Q: How can a binder meet a helical surface that mixes exposed aromatic rings with charged side chains? The target is a Streptomyces cyclic-phosphate processing Receiver domain-containing protein.

Target sequence: MQQLIPGPAPVILAIDDLRALPRATRLARTSRDGVQLLQEHRDVFIDELWLDHDLGGDDSIMPVVTLLEEAAFHGRPFHIGTVYVHSANPVGAETVVRSLSHWKYHVRRTAAQ

Starting minibinder, 72 residues: SAEEKLREKYEAQFNAGIDAYEEKKREGDEEDAEFYKEFLLRLLEIMKRSDDEAAREAYEVASKKFDKLFSQ

This is the structural model for those sequences.
Amino acid sequence: MQQLIPGPAPVILAIDDLRALPRATRLARTSRDGVQLLQEHRDVFIDELWLDHDLGGDDSIMPVVTLLEEAAFHGRPFHIGTVYVHSANPVGAETVVRSLSHWKYHVRRTAAQ
Amino acid sequence: SAEEKLREKYEAQFNAGIDAYEEKKREGDEEDAEFYKEFLLRLLEIMKRSDDEAAREAYEVASKKFDKLFSQ
Repeated sequence: MQQLIPGPAPVILAIDDLRALPRATRLARTSRDGVQLLQEHRDVFIDELWLDHDLGGDDSIMPVVTLLEEAAFHGRPFHIGTVYVHSANPVGAETVVRSLSHWKYHVRRTAAQ
Repeated sequence: SAEEKLREKYEAQFNAGIDAYEEKKREGDEEDAEFYKEFLLRLLEIMKRSDDEAAREAYEVASKKFDKLFSQ
């Protein structure tokens, strides 16, 4: 019988201006705060990263996407289990999914919670 | 040299995006072509602002290719 010892708590980051994700260990409400949040986790394995494309006003997730792309471009991608894209903006969601998949991040589009 | 190989790698990554754009244009897929154009714009900014000299050197070649293809 396998041991039933709990594993380490997952690192679950969310970047979303309106929604809560109750499982998230940290939440950022803007692209600027999202960039900072990811940089704080540069040397940490991120089990889940939850992204919404539209972040209120003229703000979008694209600065965060660019940060992830830049890391991969330099051969040092962020270490992320799965990126979940949950956006009501289908064009924005597709852009994020295609962009991050190009850089070999594991990405899934999901329905909004 | 290692620096030259790194610069060539960055140029190749950009050129692969150019090739993808041109393929989508030949296929008449304007939405996918636009995606690759926007992708190339982000890649140019990444290369331009990089702390890695090899990436900034690759930017010089890549930006000229981009301008030749997209400037009107």

A: It has to cover nonpolar surface while leaving charges with partners or water. All structures and binding effects here come from computation, not measurement.

Q: What do the binder substitutions F39Q and I46R do?

A: They bring a large predicted loss. In helix 2, Phe39 originally lies against the target's His102 and Trp103, and Ile46 against its Thr66, Glu69, Glu70 and Phe73. The variant has no reliable placement, perhaps because polar groups cover those rings poorly. The start remains the working design.

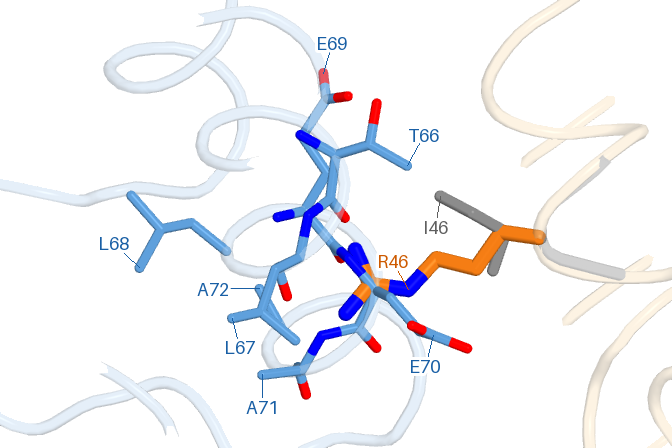
I46R overlaid on the earlier pose near target Thr66, Glu69 and Glu70, with the old side chain gray, the new orange and the target blue. These views use one predicted model apiece and draw its polar contacts as dashes; some don't hold up in repeat predictions, and the text doesn't count them.

Q: And R49Q with D52L?

A: The pair is inferior by the score. Gln49 gives up arginine's salt bridge to target Glu70, while Leu52, in the loop, only grazes target His74. That histidine's hydrogen bond shifts from binder Ser50 to Tyr10. The missing charge pair is a plausible cause.

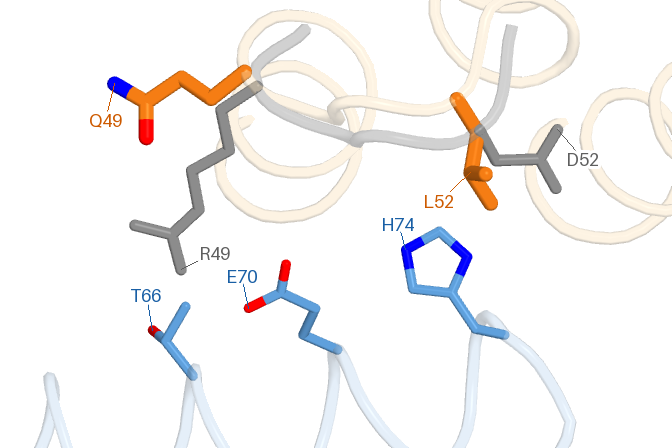
R49Q and D52L beside target Thr66, Glu70 and His74.

Q: What about Q13I, in helix 1?

A: The prediction is essentially unchanged, so it is not kept. Gln13 touches the target's Phe73 and Trp103, whereas isoleucine reaches only Phe73. Greater hydrophobicity may offset the shorter reach.

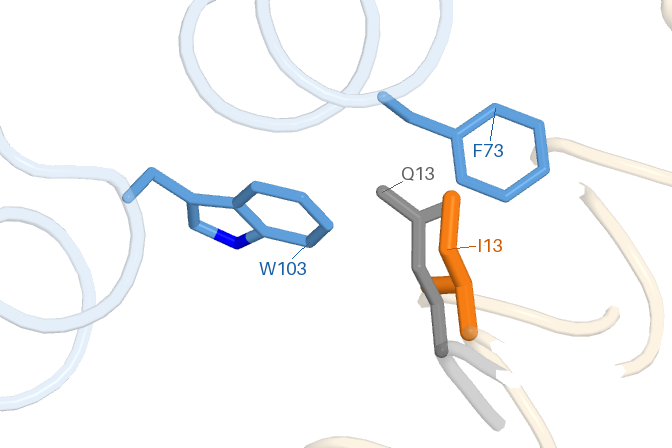
Q13I with target Phe73 and Trp103.

Q: How does F35Y, in helix 2, fare?

A: It is computed to be neutral. Tyrosine keeps the ring against target Thr95 and Arg98 and adds hydrogen bonds to Ser99, which may merely repay the cost of taking its hydroxyl out of water. Phe35 stays.

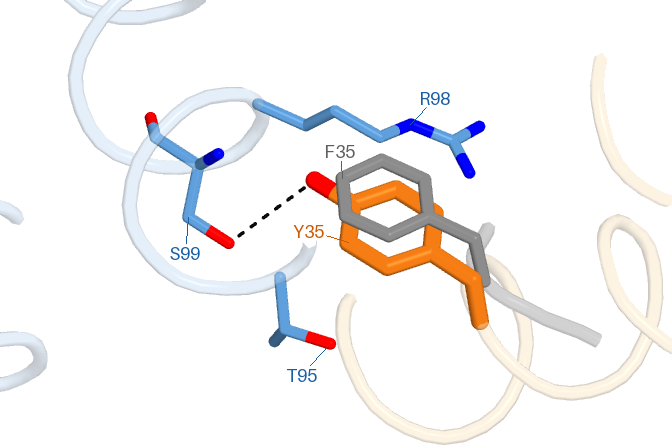
F35Y with target Thr95, Arg98 and Ser99.

Q: And F35W?

A: The predicted effect is negative. Tryptophan still meets target Arg98 but trades Thr95 for Ser99, suggesting that the larger ring fits less well.

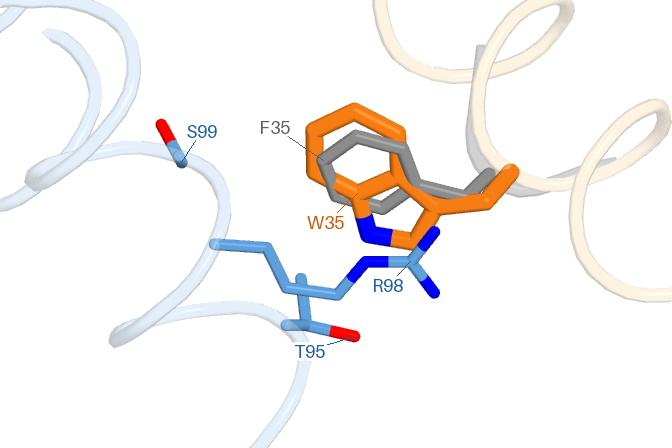
F35W with target Thr95, Arg98 and Ser99.

Q: What comes of E3L, E38Q and L43I?

A: They are about level by the score and are set aside. Binder positions 3 and 38 make no lasting target contact before or after. Ile43, like its isomer leucine, covers target Phe73 and Trp103.

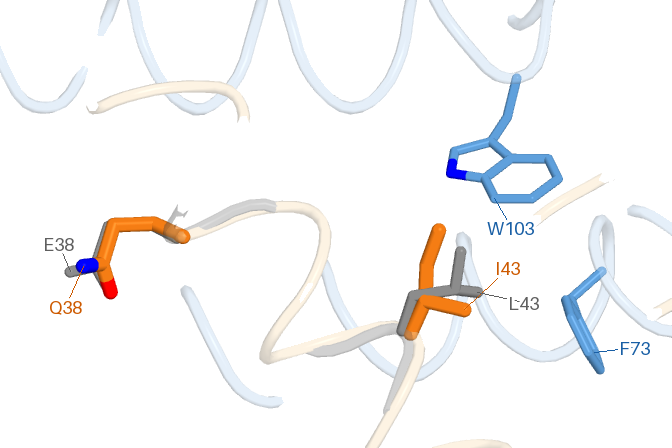
L43I and E38Q with target Phe73 and Trp103.

Q: What does I46W do?

A: The design is far less likely to bind, by the model. Ile46 nestles among target Thr66, Glu69, Glu70 and Phe73, but with tryptophan no convincing complex emerges. The space is probably too tight for an indole.

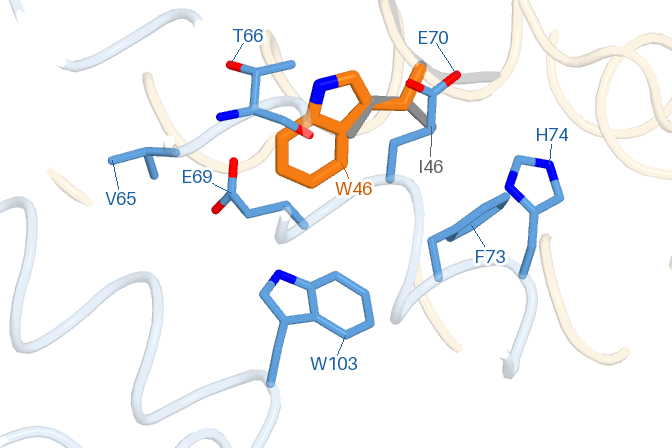
I46W overlaid on the earlier pose near target Thr66, Glu69, Glu70 and Phe73.

Q: And a step combining F35D, L43V and I46M?

A: It is computed to be unfavorable. Asp35 swaps ring packing for a salt bridge to target Arg98, and Val43 keeps leucine's partners. Met46 reaches target Trp103 but leaves Thr66 and Glu70. Binder Arg42 also loses target Met62 and Ser99. Poorer packing may outweigh the new contacts, though no substitution is isolated.

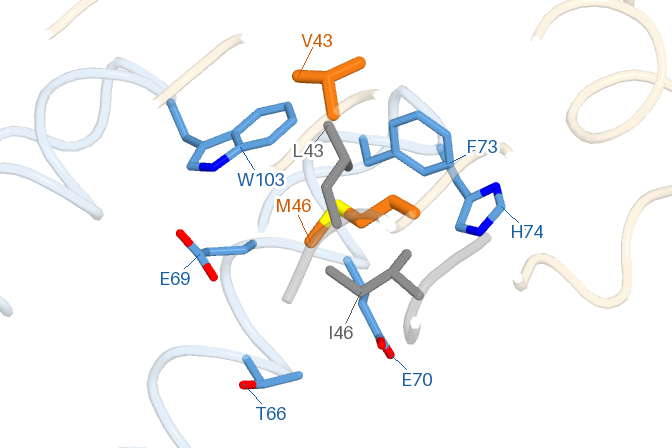
I46M and L43V with target Thr66, Glu69, Glu70, Phe73 and Trp103.

Q: What about Q13L, F35Y and F39K?

A: They are far inferior by the score, with no dependable binding geometry. F35Y alone is neutral, so suspicion falls on the others, especially Lys39, which puts a charge where a ring covers target His102 and Trp103.

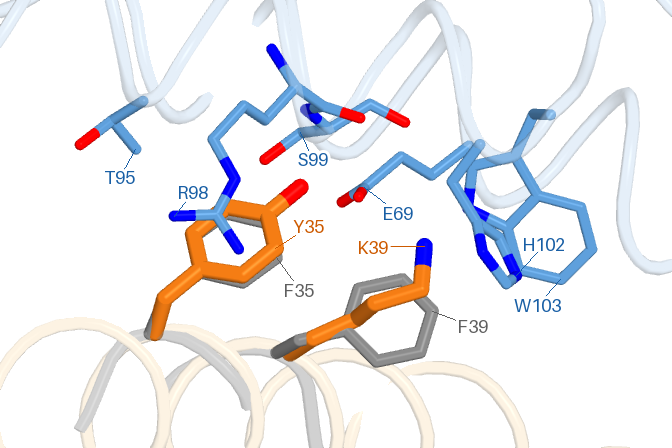
F35Y and F39K overlaid on the earlier pose near target Arg98, His102 and Trp103.

Q: How do Y10F and D32S fare?

A: They give a predicted gain and enter the working design. In helix 1, Phe10 keeps tyrosine's contact with target Phe73 and also settles against His74. In helix 2, Ser32 replaces a salt bridge to target Arg98 with a hydrogen bond. Shedding a hydroxyl or a charge could ease burial, so either might be responsible.

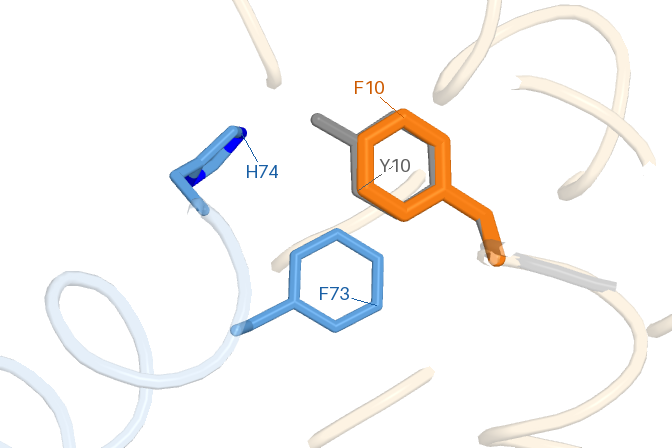
Y10F with target Phe73 and His74.

Q: What do G17I, I18A and S63R do on that background?

A: The predicted effect is positive, and all are carried forward. Ile17 extends from helix 1 to target His102, where glycine has no side chain to offer. Position 18 and helix 3's position 63 stay off the interface. The added packing is a likely explanation, but effects on the binder's fold could contribute.

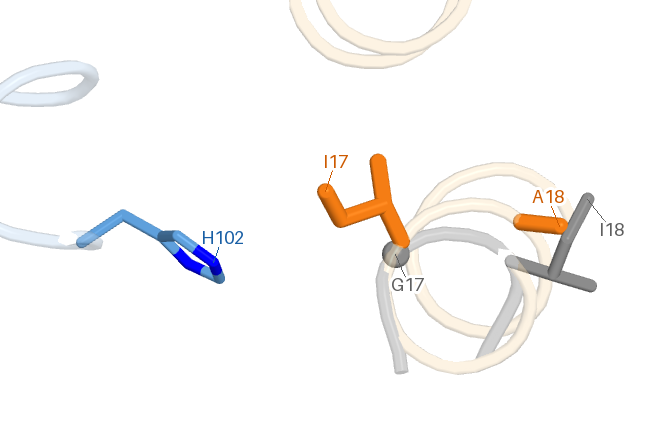
G17I and I18A with target His102.

Q: And D52L by itself?

A: It is superior by the score and joins the working design. Asp52 only brushes target His74, while leucine rests against its ring. Binder Gln13 also gains a hydrogen bond to the backbone of target Phe73. This points to R49Q as the liability in the earlier pair, although the background differs.

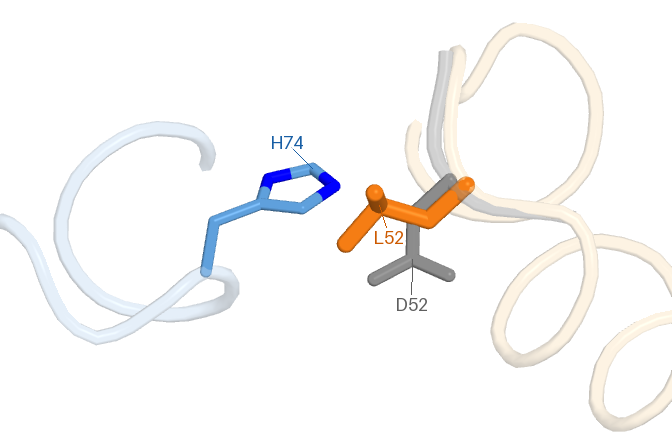
D52L with target His74.

Q: What follows from I46H and M47E?

A: A large predicted loss follows, leaving the binder's placement uncertain. Ile46 and Met47 both lie against target Phe73. Polar replacements probably suit that ring badly, and glutamate may be repelled by the target's nearby acids.

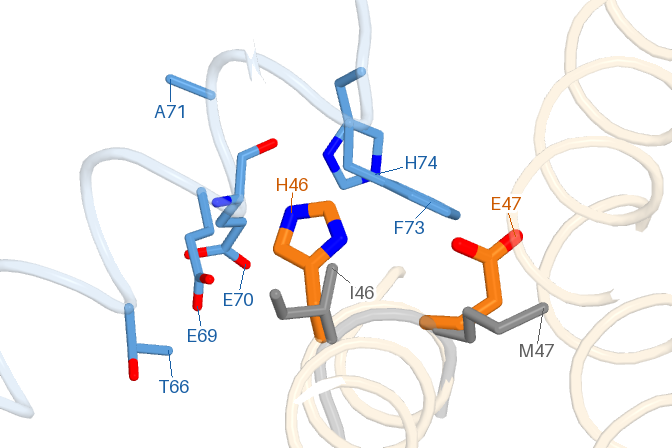
I46H and M47E overlaid on the earlier pose near target Glu69, Glu70 and Phe73.

Q: How about Q13D with M47Y?

A: This variant is less likely to bind, by the model. Asp13 loses glutamine's hydrogen bond and packing at target Phe73 and Trp103, and binder Ile17 parts from target His102. Tyr47 still touches Phe73, so the short, charged aspartate seems the likelier cause.

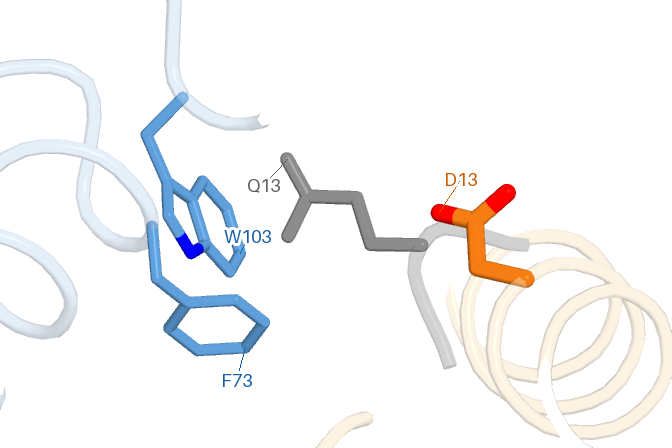
Q13D with target Phe73 and Trp103.

Q: And F35I with R42V?

A: The step is computed to be strongly unfavorable, and no trustworthy complex forms. From helix 2, Arg42 touches target Met62, pairs with Glu69 and hydrogen-bonds to Ser99. Valine lacks the length and charge for that, though removing the binder's Phe35 ring may matter too.

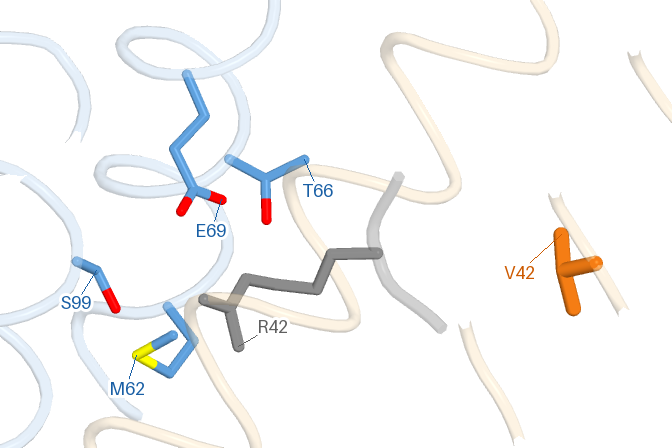
R42V overlaid on the earlier pose near target Met62, Glu69 and Ser99.

Q: What about F35M, R49G and A55I?

A: The predicted effect is strongly negative. The step removes the ring beside target Arg98 and the salt bridge to Glu70, and enlarges a helix 3 residue that skims target Phe73. Glycine may also loosen helix 2. Without a reliable structure, contacts cannot separate these causes.

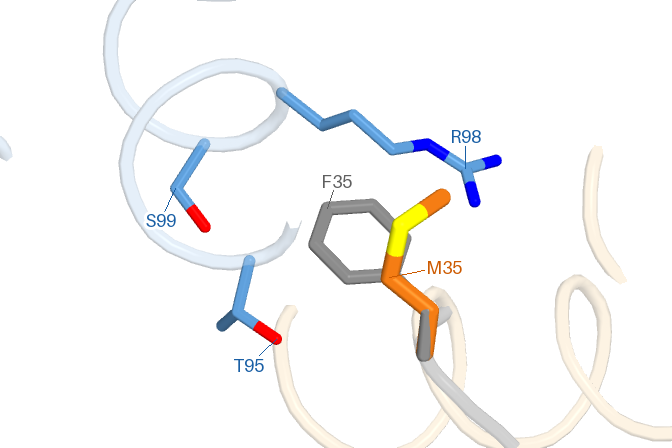
F35M overlaid on the earlier pose near target Thr95, Arg98 and Ser99.

Q: Which design is best overall?

A: The one carrying Y10F, G17I, I18A, D32S, D52L and S63R. It is far superior to the start by the score, with a confidently modelled interface.

Its sequence: SAEEKLREKFEAQFNAIADAYEEKKREGDEESAEFYKEFLLRLLEIMKRSDLEAAREAYEVARKKFDKLFSQ

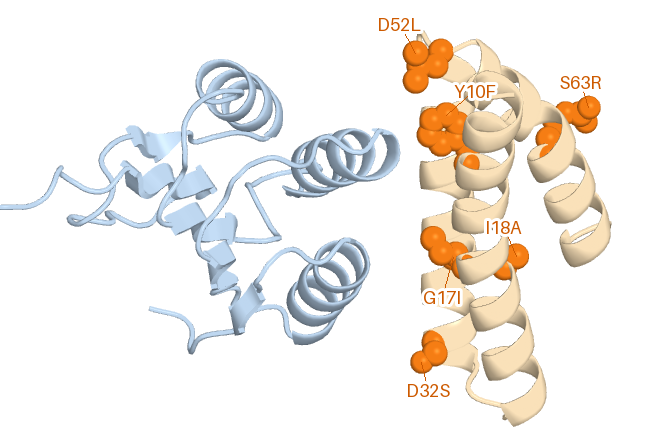
The final complex, target pale blue and binder pale orange, with side chains that differ from the start as orange spheres.

Q: What does this target want from a binder?

A: The predictions favor nonpolar cover for the target's Phe73, His102 and Trp103, supplied by binder Phe39, Leu43, Ile46 and Met47. Isoleucine also serves at 43, and either glutamine or isoleucine at 13. The favored designs extend that cover with Phe10 and Leu52 on target His74 and Ile17 on target His102. They keep binder Arg42 and Arg49 opposite the target's glutamates and a single aromatic ring at 35, while serine suffices at 32.

The predictions argue against tryptophan at 35 or 46. From combined substitutions only, they also discourage polar or charged residues at 39 and 46, aspartate at 13, and removing either of those arginines.